# Editing a minibinder against an Archease domain-containing protein

The target is an Archease domain-containing protein from Desulfatitalea.

Target sequence: MSETSQRYFRVFEHTADLGLEIFGADPQALFVNAGRALYEVLVPLEGQPPENRRRQRIEAQGEDWADLMVNWLRELLYLFNGDQQVVIAIDLESLAENALQATVTTTDFDPDQYRVEFEIKAVTYHQVIVAPYEDGWRARVIFDV

Starting binder: VSEAEIRKELIRIASELLDEYRKRVGDYSIEMKEIFRDMYKELRKMSNEELIEFIEEMLKKLQ

In silico complex, binder last:
Amino acid sequence: MSETSQRYFRVFEHTADLGLEIFGADPQALFVNAGRALYEVLVPLEGQPPENRRRQRIEAQGEDWADLMVNWLRELLYLFNGDQQVVIAIDLESLAENALQATVTTTDFDPDQYRVEFEIKAVTYHQVIVAPYEDGWRARVIFDV
Amino acid sequence: VSEAEIRKELIRIASELLDEYRKRVGDYSIEMKEIFRDMYKELRKMSNEELIEFIEEMLKKLQ
């Protein structure tokens, strides 16, 4: 399968790294879509998730939109890399340029049921963009793989 | 240039240097992932003077 983009995000390559370009109608949608895009690339899910679901509170802070986006995605990525949890739903409860609060729903990663498409090692600050774009908002984030 | 803009630039520079240092270390064990996660969090707690010192330290390590 050569096409990995969806209407709200697209994958691009940067040297040996993975890039995501994400779109949203407003900052709220952009941040939710960024988290969704991360996990769609990391662990594409199909069908019903298992019964073992958890709800976890995520808080992040930043000096500007781009810093906040990087820190948001770092917290989400750590749920998988550190706790072997797969994010299946995002409720972004509050969002300002310098801070956010969210509750995420996760399930335990099961290698018998889920496949990792990319081993994402880290979210990087390299050439990060979060800004208005056309009629909405755009983010570009590069990941170390 | 406002003080807020200066801080944003220092955070950007420090984060990019830390990204490069993490790649050079090349250790993606759970222990090292936790260490780097903590280091990124510490950047937001630093004063501008502390960020400058961190940047100088990172530049030495990357040479």
């Amino acid at each position: 399968m050569s096409e990995t983009s969806q209407r709200y995000f697209r994958v691009f390559e940067h040297t040996a790294d993975l890039g995501l370009e994400i779109f949203g109608a407003d900052p709220q949608a952009l941040f939710v879509n960024a988290g969704r895009a991360l996990y769609e690339v990391l662990v594409p899910l199909e069908g019903q998730p298992p019964e073992n679901r958890r709800r976890q509170r995520i808080e992040a802070q930043g000096e500007d939109w781009a810093d906040l986006m990087v820190n948001w995605l770092r917290e989400l990525l750590y749920l998988f890399n550190g706790d072997q949890q797969v994010v299946i739903a995002i409720d972004l409860e509050s969002l300002a340029e310098n801070a956010l609060q969210a509750t995420v729903t996760t399930t335990d990663f099961d290698p018998d049921q889920y496949r990792v498409e990319f081993e994402i090692k880290a979210v990087t600050y390299h050439q990060v963009i979060v800004a208005p774009y056309e009629d909405g908002w755009r983010a570009r984030v590069i990941f170390d793989v | 240039v406002s003080e807020a803009e200066i801080r944003k630039e220092l955070i950007r520079i420090a984060s990019e240097l830390l990204d490069e240092y993490r790649k050079r270390v090349g250790d993606y064990s759970i222990e090292m992932k936790e260490i780097f996660r903590d280091m990124y969090k510490e950047l937001r707690k630093m004063s501008n003077e502390e960020l400058i010192e961190f940047i100088e330290e990172m530049l030495k390590k990357l040479q």

Every structure and every effect on binding here is a computer prediction, not a measurement.

## I to L at position 11, R to L at position 22

With both leucines in place, the binder is predicted to bind worse. In the starting design, both positions lie on the first helix: I11 grazes the target's E63, D67 and Y125, while R22 rests on its A122 and forms a salt bridge with its D144. Leucine cannot make that bridge, but the mutant has no reliable pose to show which edit matters. The starting design stays.

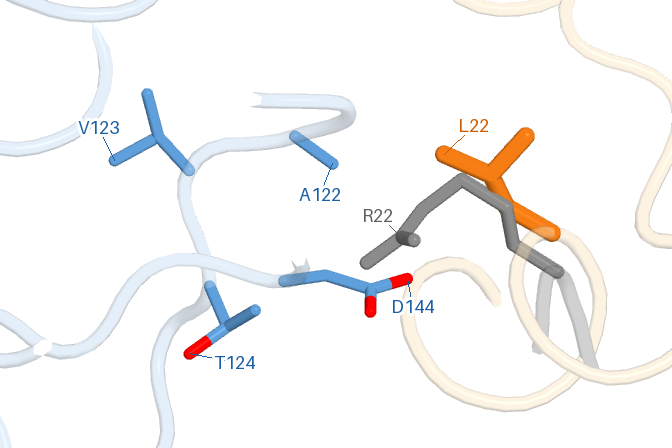
R to L at position 22 near the target's A122 and D144, with the old side chain gray, the new one orange and target residues blue. The close-ups each come from a single predicted structure, whose polar contacts are dashed; some don't hold up in repeat predictions, and the text doesn't count them.

## S to A at position 15

Alanine here is predicted to improve on the starting design. Both side chains sit against the target's Y125, and alanine probably helps because it favors a helix and buries no hydroxyl against the ring. Elsewhere, the binder's Y40 reaches Y125 as its E16 lets go, and its K23 gains a salt bridge to the target's D144 while its D19 loses one to R74. This becomes the best design so far.

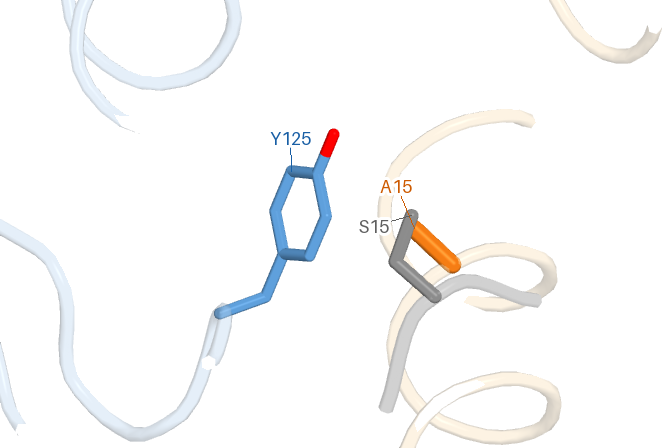
S to A at position 15, beside the target's Y125.

## Y to F at position 40, R to K at position 44

The computed verdict on these second-helix edits is strongly destabilizing for binding. Y40 lies against the target's R74 and Y125, and R44 against its G62 and E63, with a salt bridge to D67. The mutant cannot be placed with confidence. Tyrosine's hydroxyl, arginine's longer reach or both may matter, and neither edit is kept.

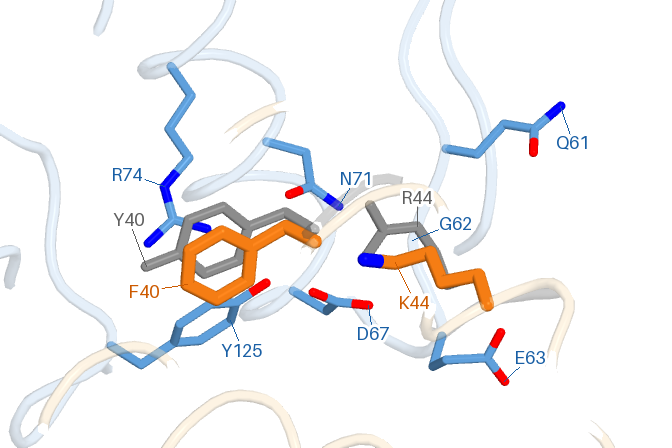
Y to F at position 40 and R to K at position 44, with the target's E63, D67, R74 and Y125.

## E to K at position 34, I to K at position 35, K to V at position 41, N to T at position 48

On this prediction, the four edits would weaken binding. K34 touches the target's Y78 more than E34 does, but V41 gives up lysine's salt bridge to the target's E75, and the binder's K23 loses its bridge to D144. Positions 35 and 48 make no lasting contact either way. The lost charge pairs may explain the drop, and the set is discarded.

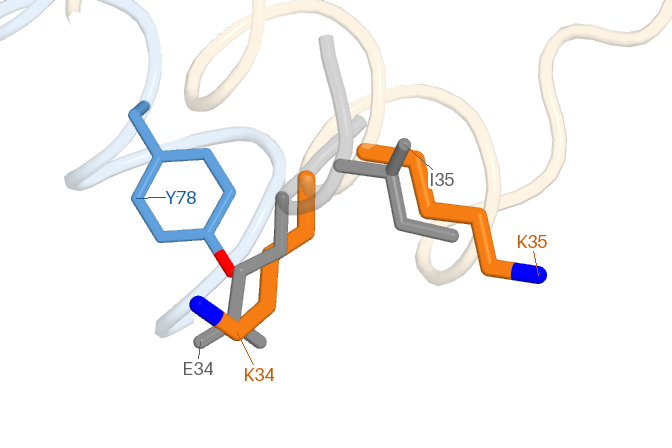
E to K at position 34 and I to K at position 35, with the target's Y78.

## D to H at position 19

Predicted affinity for the histidine mutant falls sharply. D19, on the first helix, nestles against the target's T124 and hydrogen-bonds to the backbone of its Y125. With histidine, no dependable pose emerges. A backbone partner has little freedom to adjust, so this spot probably needs aspartate's short, precisely placed carboxylate. D19 stays.

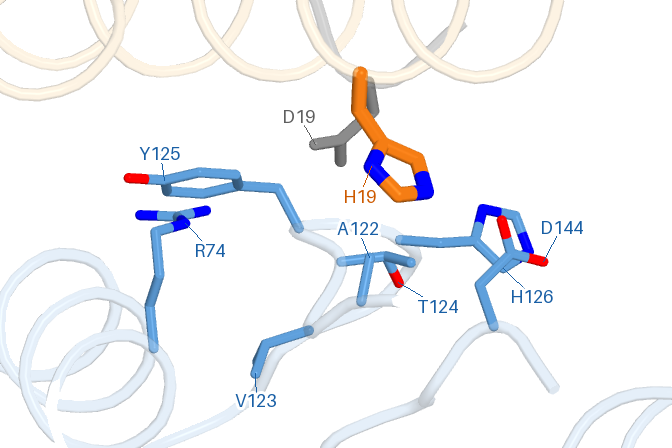
D to H at position 19, overlaid on the earlier pose near the target's T124 and Y125.

## K to T at position 23, Y to F at position 28

Carrying this pair, the binder is expected to bind far worse. K23 forms a salt bridge with the target's D144, and Y28, in the loop after the first helix, leans on the target's K121. The mutant's placement is uncertain. Threonine removes the charge and phenylalanine the hydroxyl, and either could be costly, so both edits are left behind.

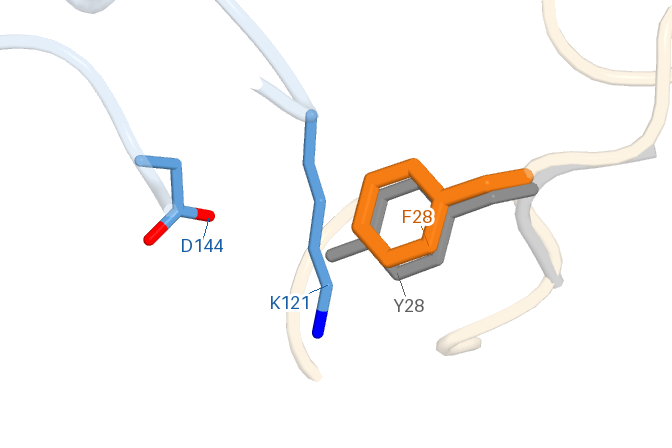
Y to F at position 28, overlaid on the earlier pose with the target's K121 and D144.

## D to L at position 19, I to L at position 30

This double-leucine mutant is predicted to fall far short of the best design so far. I30, on the second helix, only brushes the target's Y78, N81 and G82, whereas D19 holds the hydrogen bond to the target's Y125 backbone. There is no trustworthy new pose, but leucine cannot make that bond, so position 19 is the likelier cause. Neither edit stays.

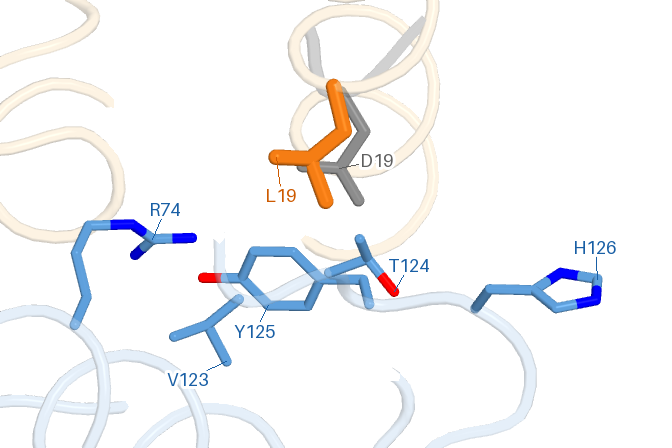
D to L at position 19, overlaid on the earlier pose near the target's T124 and Y125.

## I to R at position 13, I to K at position 35

Together, these edits are computed to stabilize binding. Neither position, one on each of the first two helices, touches the target steadily before or after, so contacts do not explain the gain. Charged side chains may suit these spots better than isoleucine, or complement the target's acidic surface from a distance. Both go into the best design so far.

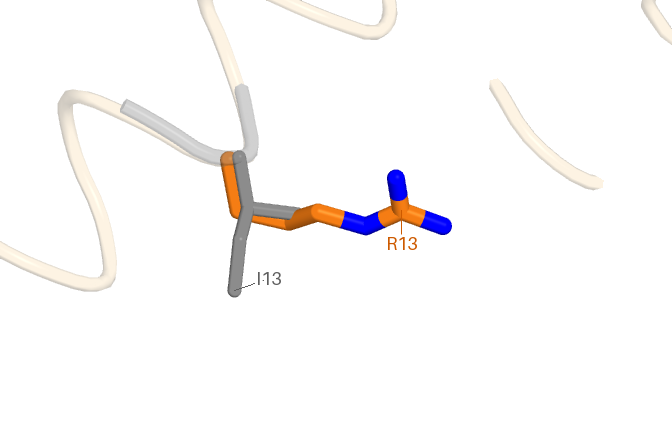
I to R at position 13, with no target residue near enough to draw.

## I to K at position 11, K to R at position 33

The prediction is that these edits would make binding much weaker. K11 keeps isoleucine's contact with the target's E63 and adds a salt bridge to it, while R33 meets the target's N81 as K33 does. Elsewhere, the binder's K8, K23 and R37 lose their contacts with the target's E63, D144 and Y78, respectively. The new bridge apparently cannot make up for this, and the pair is dropped.

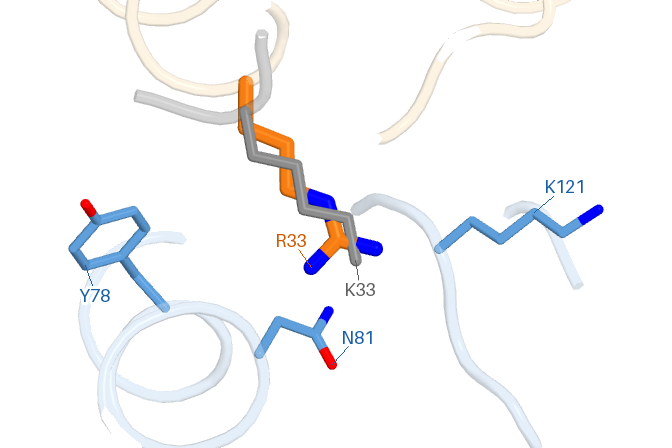
K to R at position 33, with the target's Y78, N81 and K121.

## R to M at position 22

Predicted affinity drops steeply with methionine here. M22 still rests on the target's A122, but arginine's salt bridge to D144 is gone. Since this edit comes alone, it suggests that a long nonpolar side chain cannot stand in for arginine's charged, hydrogen-bonding tip. R22 stays.

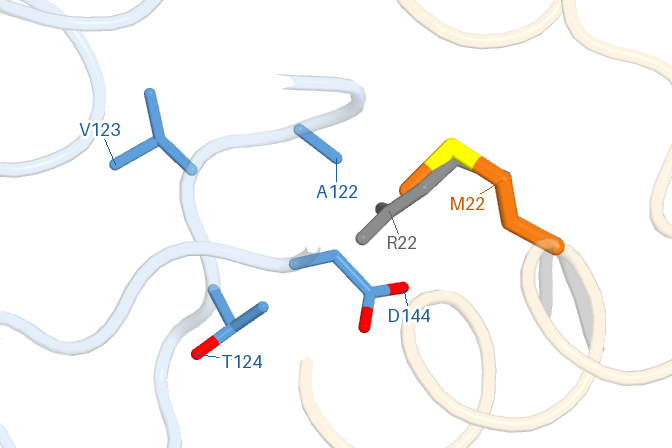
R to M at position 22, near the target's A122 and D144.

## R to G at position 22, Y to L at position 40

With glycine and leucine in place, modelled binding is far worse, and no convincing pose remains. Glycine removes the side chain that meets the target's A122 and D144, and tends to loosen a helix. Leucine replaces the ring lying against the target's R74 and Y125. Either could do the damage, and neither is carried forward.

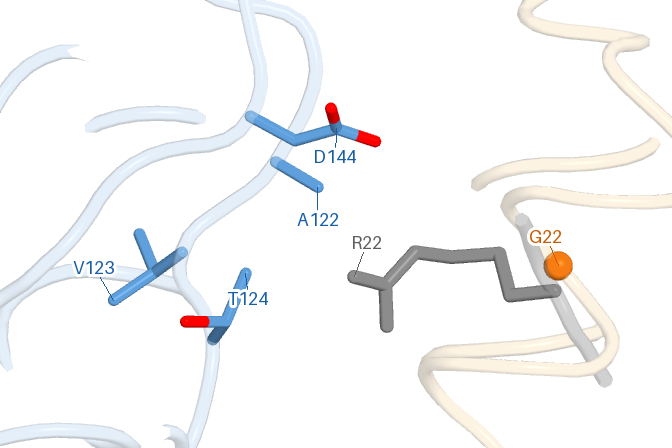
R to G at position 22, near the target's A122 and D144.

## I to T at position 11, D to E at position 19, K to F at position 23, E to L at position 34

This combination is predicted to do far worse than the best design so far. All four original residues touch the target: I11 at E63, D19 at T124 and Y125, K23 through salt bridges to D17 and D144, and E34 at Y78. Phenylalanine cannot keep those bridges, and glutamate may overshoot aspartate's backbone partner. Without a reliable pose the causes stay tangled, and the set is discarded.

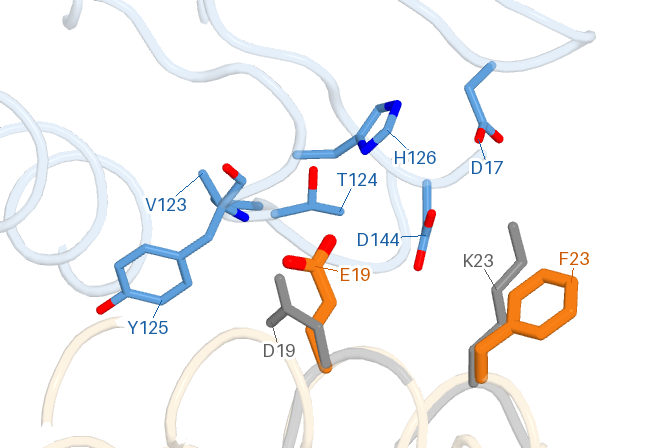
D to E at position 19 and K to F at position 23, overlaid on the earlier pose with the target's D17, Y125 and D144.

## I to F at position 11, E to M at position 34

The modelled effect of this pair is to stabilize binding. Where I11 touches the target's E63, F11 also reaches D67 and Y125. M34 keeps the contact with the target's Y78, now with a nonpolar side chain that should suit the ring. The binder's R7 and K8 gain salt bridges to the target's E63 and E97, while its K41 loses the one to E75. Fuller packing is a plausible reason, though the credit cannot be split. This is now the best design so far.

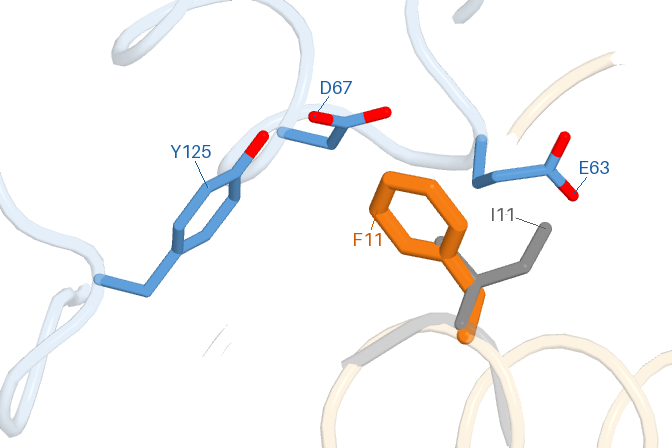
I to F at position 11 with the target's E63, D67 and Y125, the old binder overlaid on the new pose.

## R to L at position 7, K to M at position 8, R to A at position 12, R to A at position 24

As predicted here, these first-helix edits would weaken binding greatly. R7, K8 and R12 form salt bridges with the target's E63, E97 and D64, respectively, while R24 has no regular partner. The mutant finds no clear pose, probably because so much positive charge is stripped from opposite an acidic patch. None of the edits is kept.

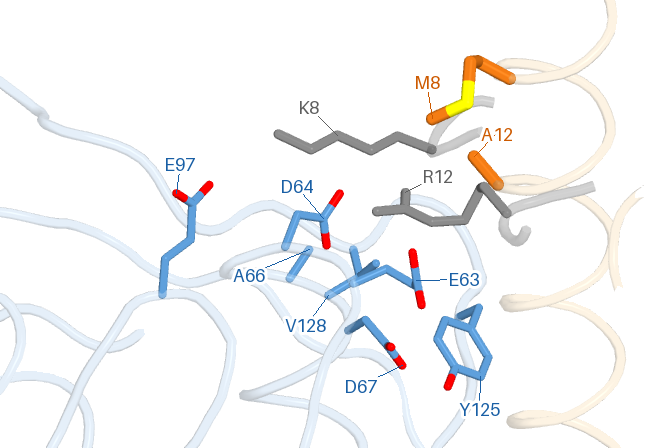
K to M at position 8 and R to A at position 12, overlaid on the earlier pose near the target's D64, E97 and Y125.

## M to K at position 34, N to K at position 48

Predicted affinity goes down with these two lysines. K34 loses methionine's contact with the target's Y78, and position 48, on the third helix, stays clear of the target. The binder's R7 and K8 also lose contacts, though its D19 regains a salt bridge to the target's R74. Weaker packing at Y78 may contribute, and both edits are set aside.

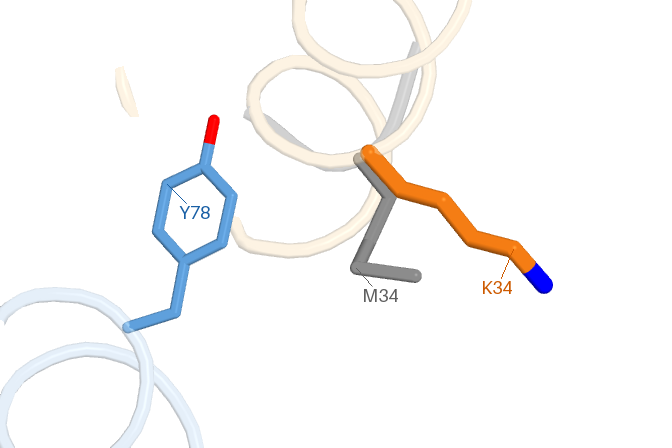
M to K at position 34, with the target's Y78.

## E to D at position 20

With aspartate at this first-helix position, the binder is expected to bind far worse. E20 has no steady partner, whereas D20 hydrogen-bonds to the target's H126, and the binder's K8 loses touch with the target's D64 and E97. The contacts do not readily explain so large a drop. Aspartate is a poorer helix former and might disturb the neighboring D19. E20 stays.

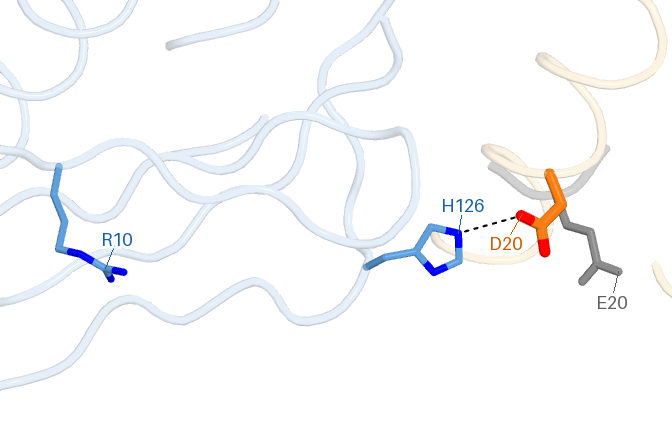
E to D at position 20, with the target's R10 and H126.

## D to Y at position 19, E to Q at position 20

This mutant is computed to trail the best design so far by a wide margin, and its pose is unresolved. E20 has no lasting contact to lose, but D19 fits against the target's T124 and Y125 and bonds to the Y125 backbone. A bulky tyrosine probably cannot reproduce that fit, in line with the other replacements there. Both edits are dropped.

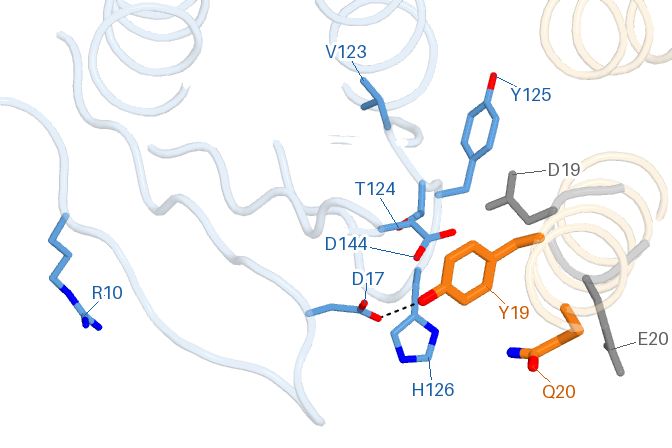
D to Y at position 19 and E to Q at position 20, with the target's T124, Y125 and H126.

## E to A at position 9, R to K at position 24, I to V at position 30, K to E at position 33

The predicted verdict on these four is stabilizing for binding. Positions 9 and 24 stay out of steady contact. I30 and K33 only skim the target around N81, whereas V30 and E33 both settle against its Y78. That packing may outweigh the losses: the binder's K8 leaves the target's D64 and E97, F11 slips off Y125, and R22 sits near the like-charged R74. No edit is isolated, and all four are kept.

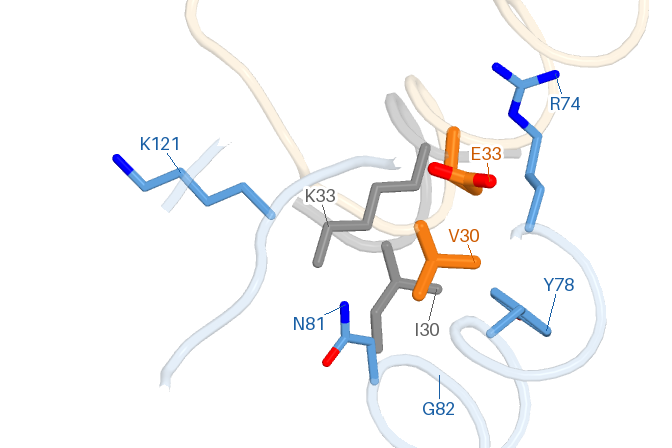
I to V at position 30 and K to E at position 33, with the target's Y78, N81 and K121.

## What this target wants from a binder

That last mutant is the best overall, with a confidently modelled interface and far better predicted binding than the start. It carries A9, F11, R13, A15, K24, V30, E33, M34 and K35.

Final binder: VSEAEIRKALFRRAAELLDEYRKKVGDYSVEMEMKFRDMYKELRKMSNEELIEFIEEMLKKLQ

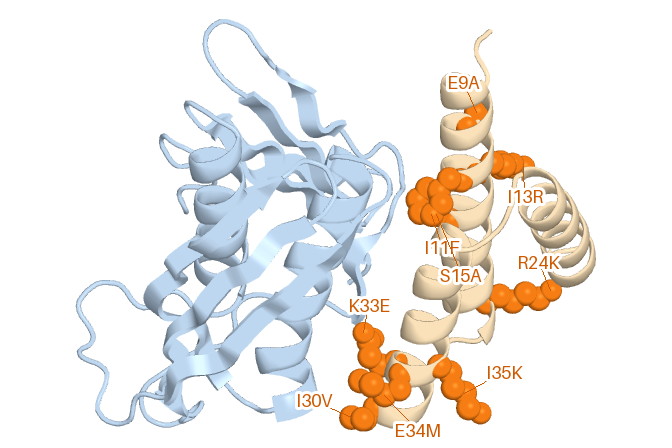
The final complex, with the target pale blue, the binder pale orange and side chains that differ from the start as orange spheres.

The predictions favor close packing around two target tyrosines. At Y125, the binder does well with a small alanine at 15, a tyrosine at 40, and an aspartate at 19 that hydrogen-bonds to the backbone. At Y78, it does well with V30, E33, M34 and R37, though these are never tested singly.

They also favor positive side chains facing the target's acids: R7 at E63, K23 at D17 and D144, R37 at E75, and R44 at D67. Phenylalanine at 11 adds packing against E63 and D67, and the binder's Y28 rests on the target's K121. Arginine is preferred at 22, although the final model lacks its bridge to D144, so that bridge may not be the whole reason.

The predictions argue against replacing D19 or R22, shortening E20 to aspartate, or stripping positive charge from the first helix. Mutants that replace Y40 or K23, or put lysine at 34, also fare worse, though always with other edits present. A new salt bridge or hydrogen bond is no guarantee of better predicted binding.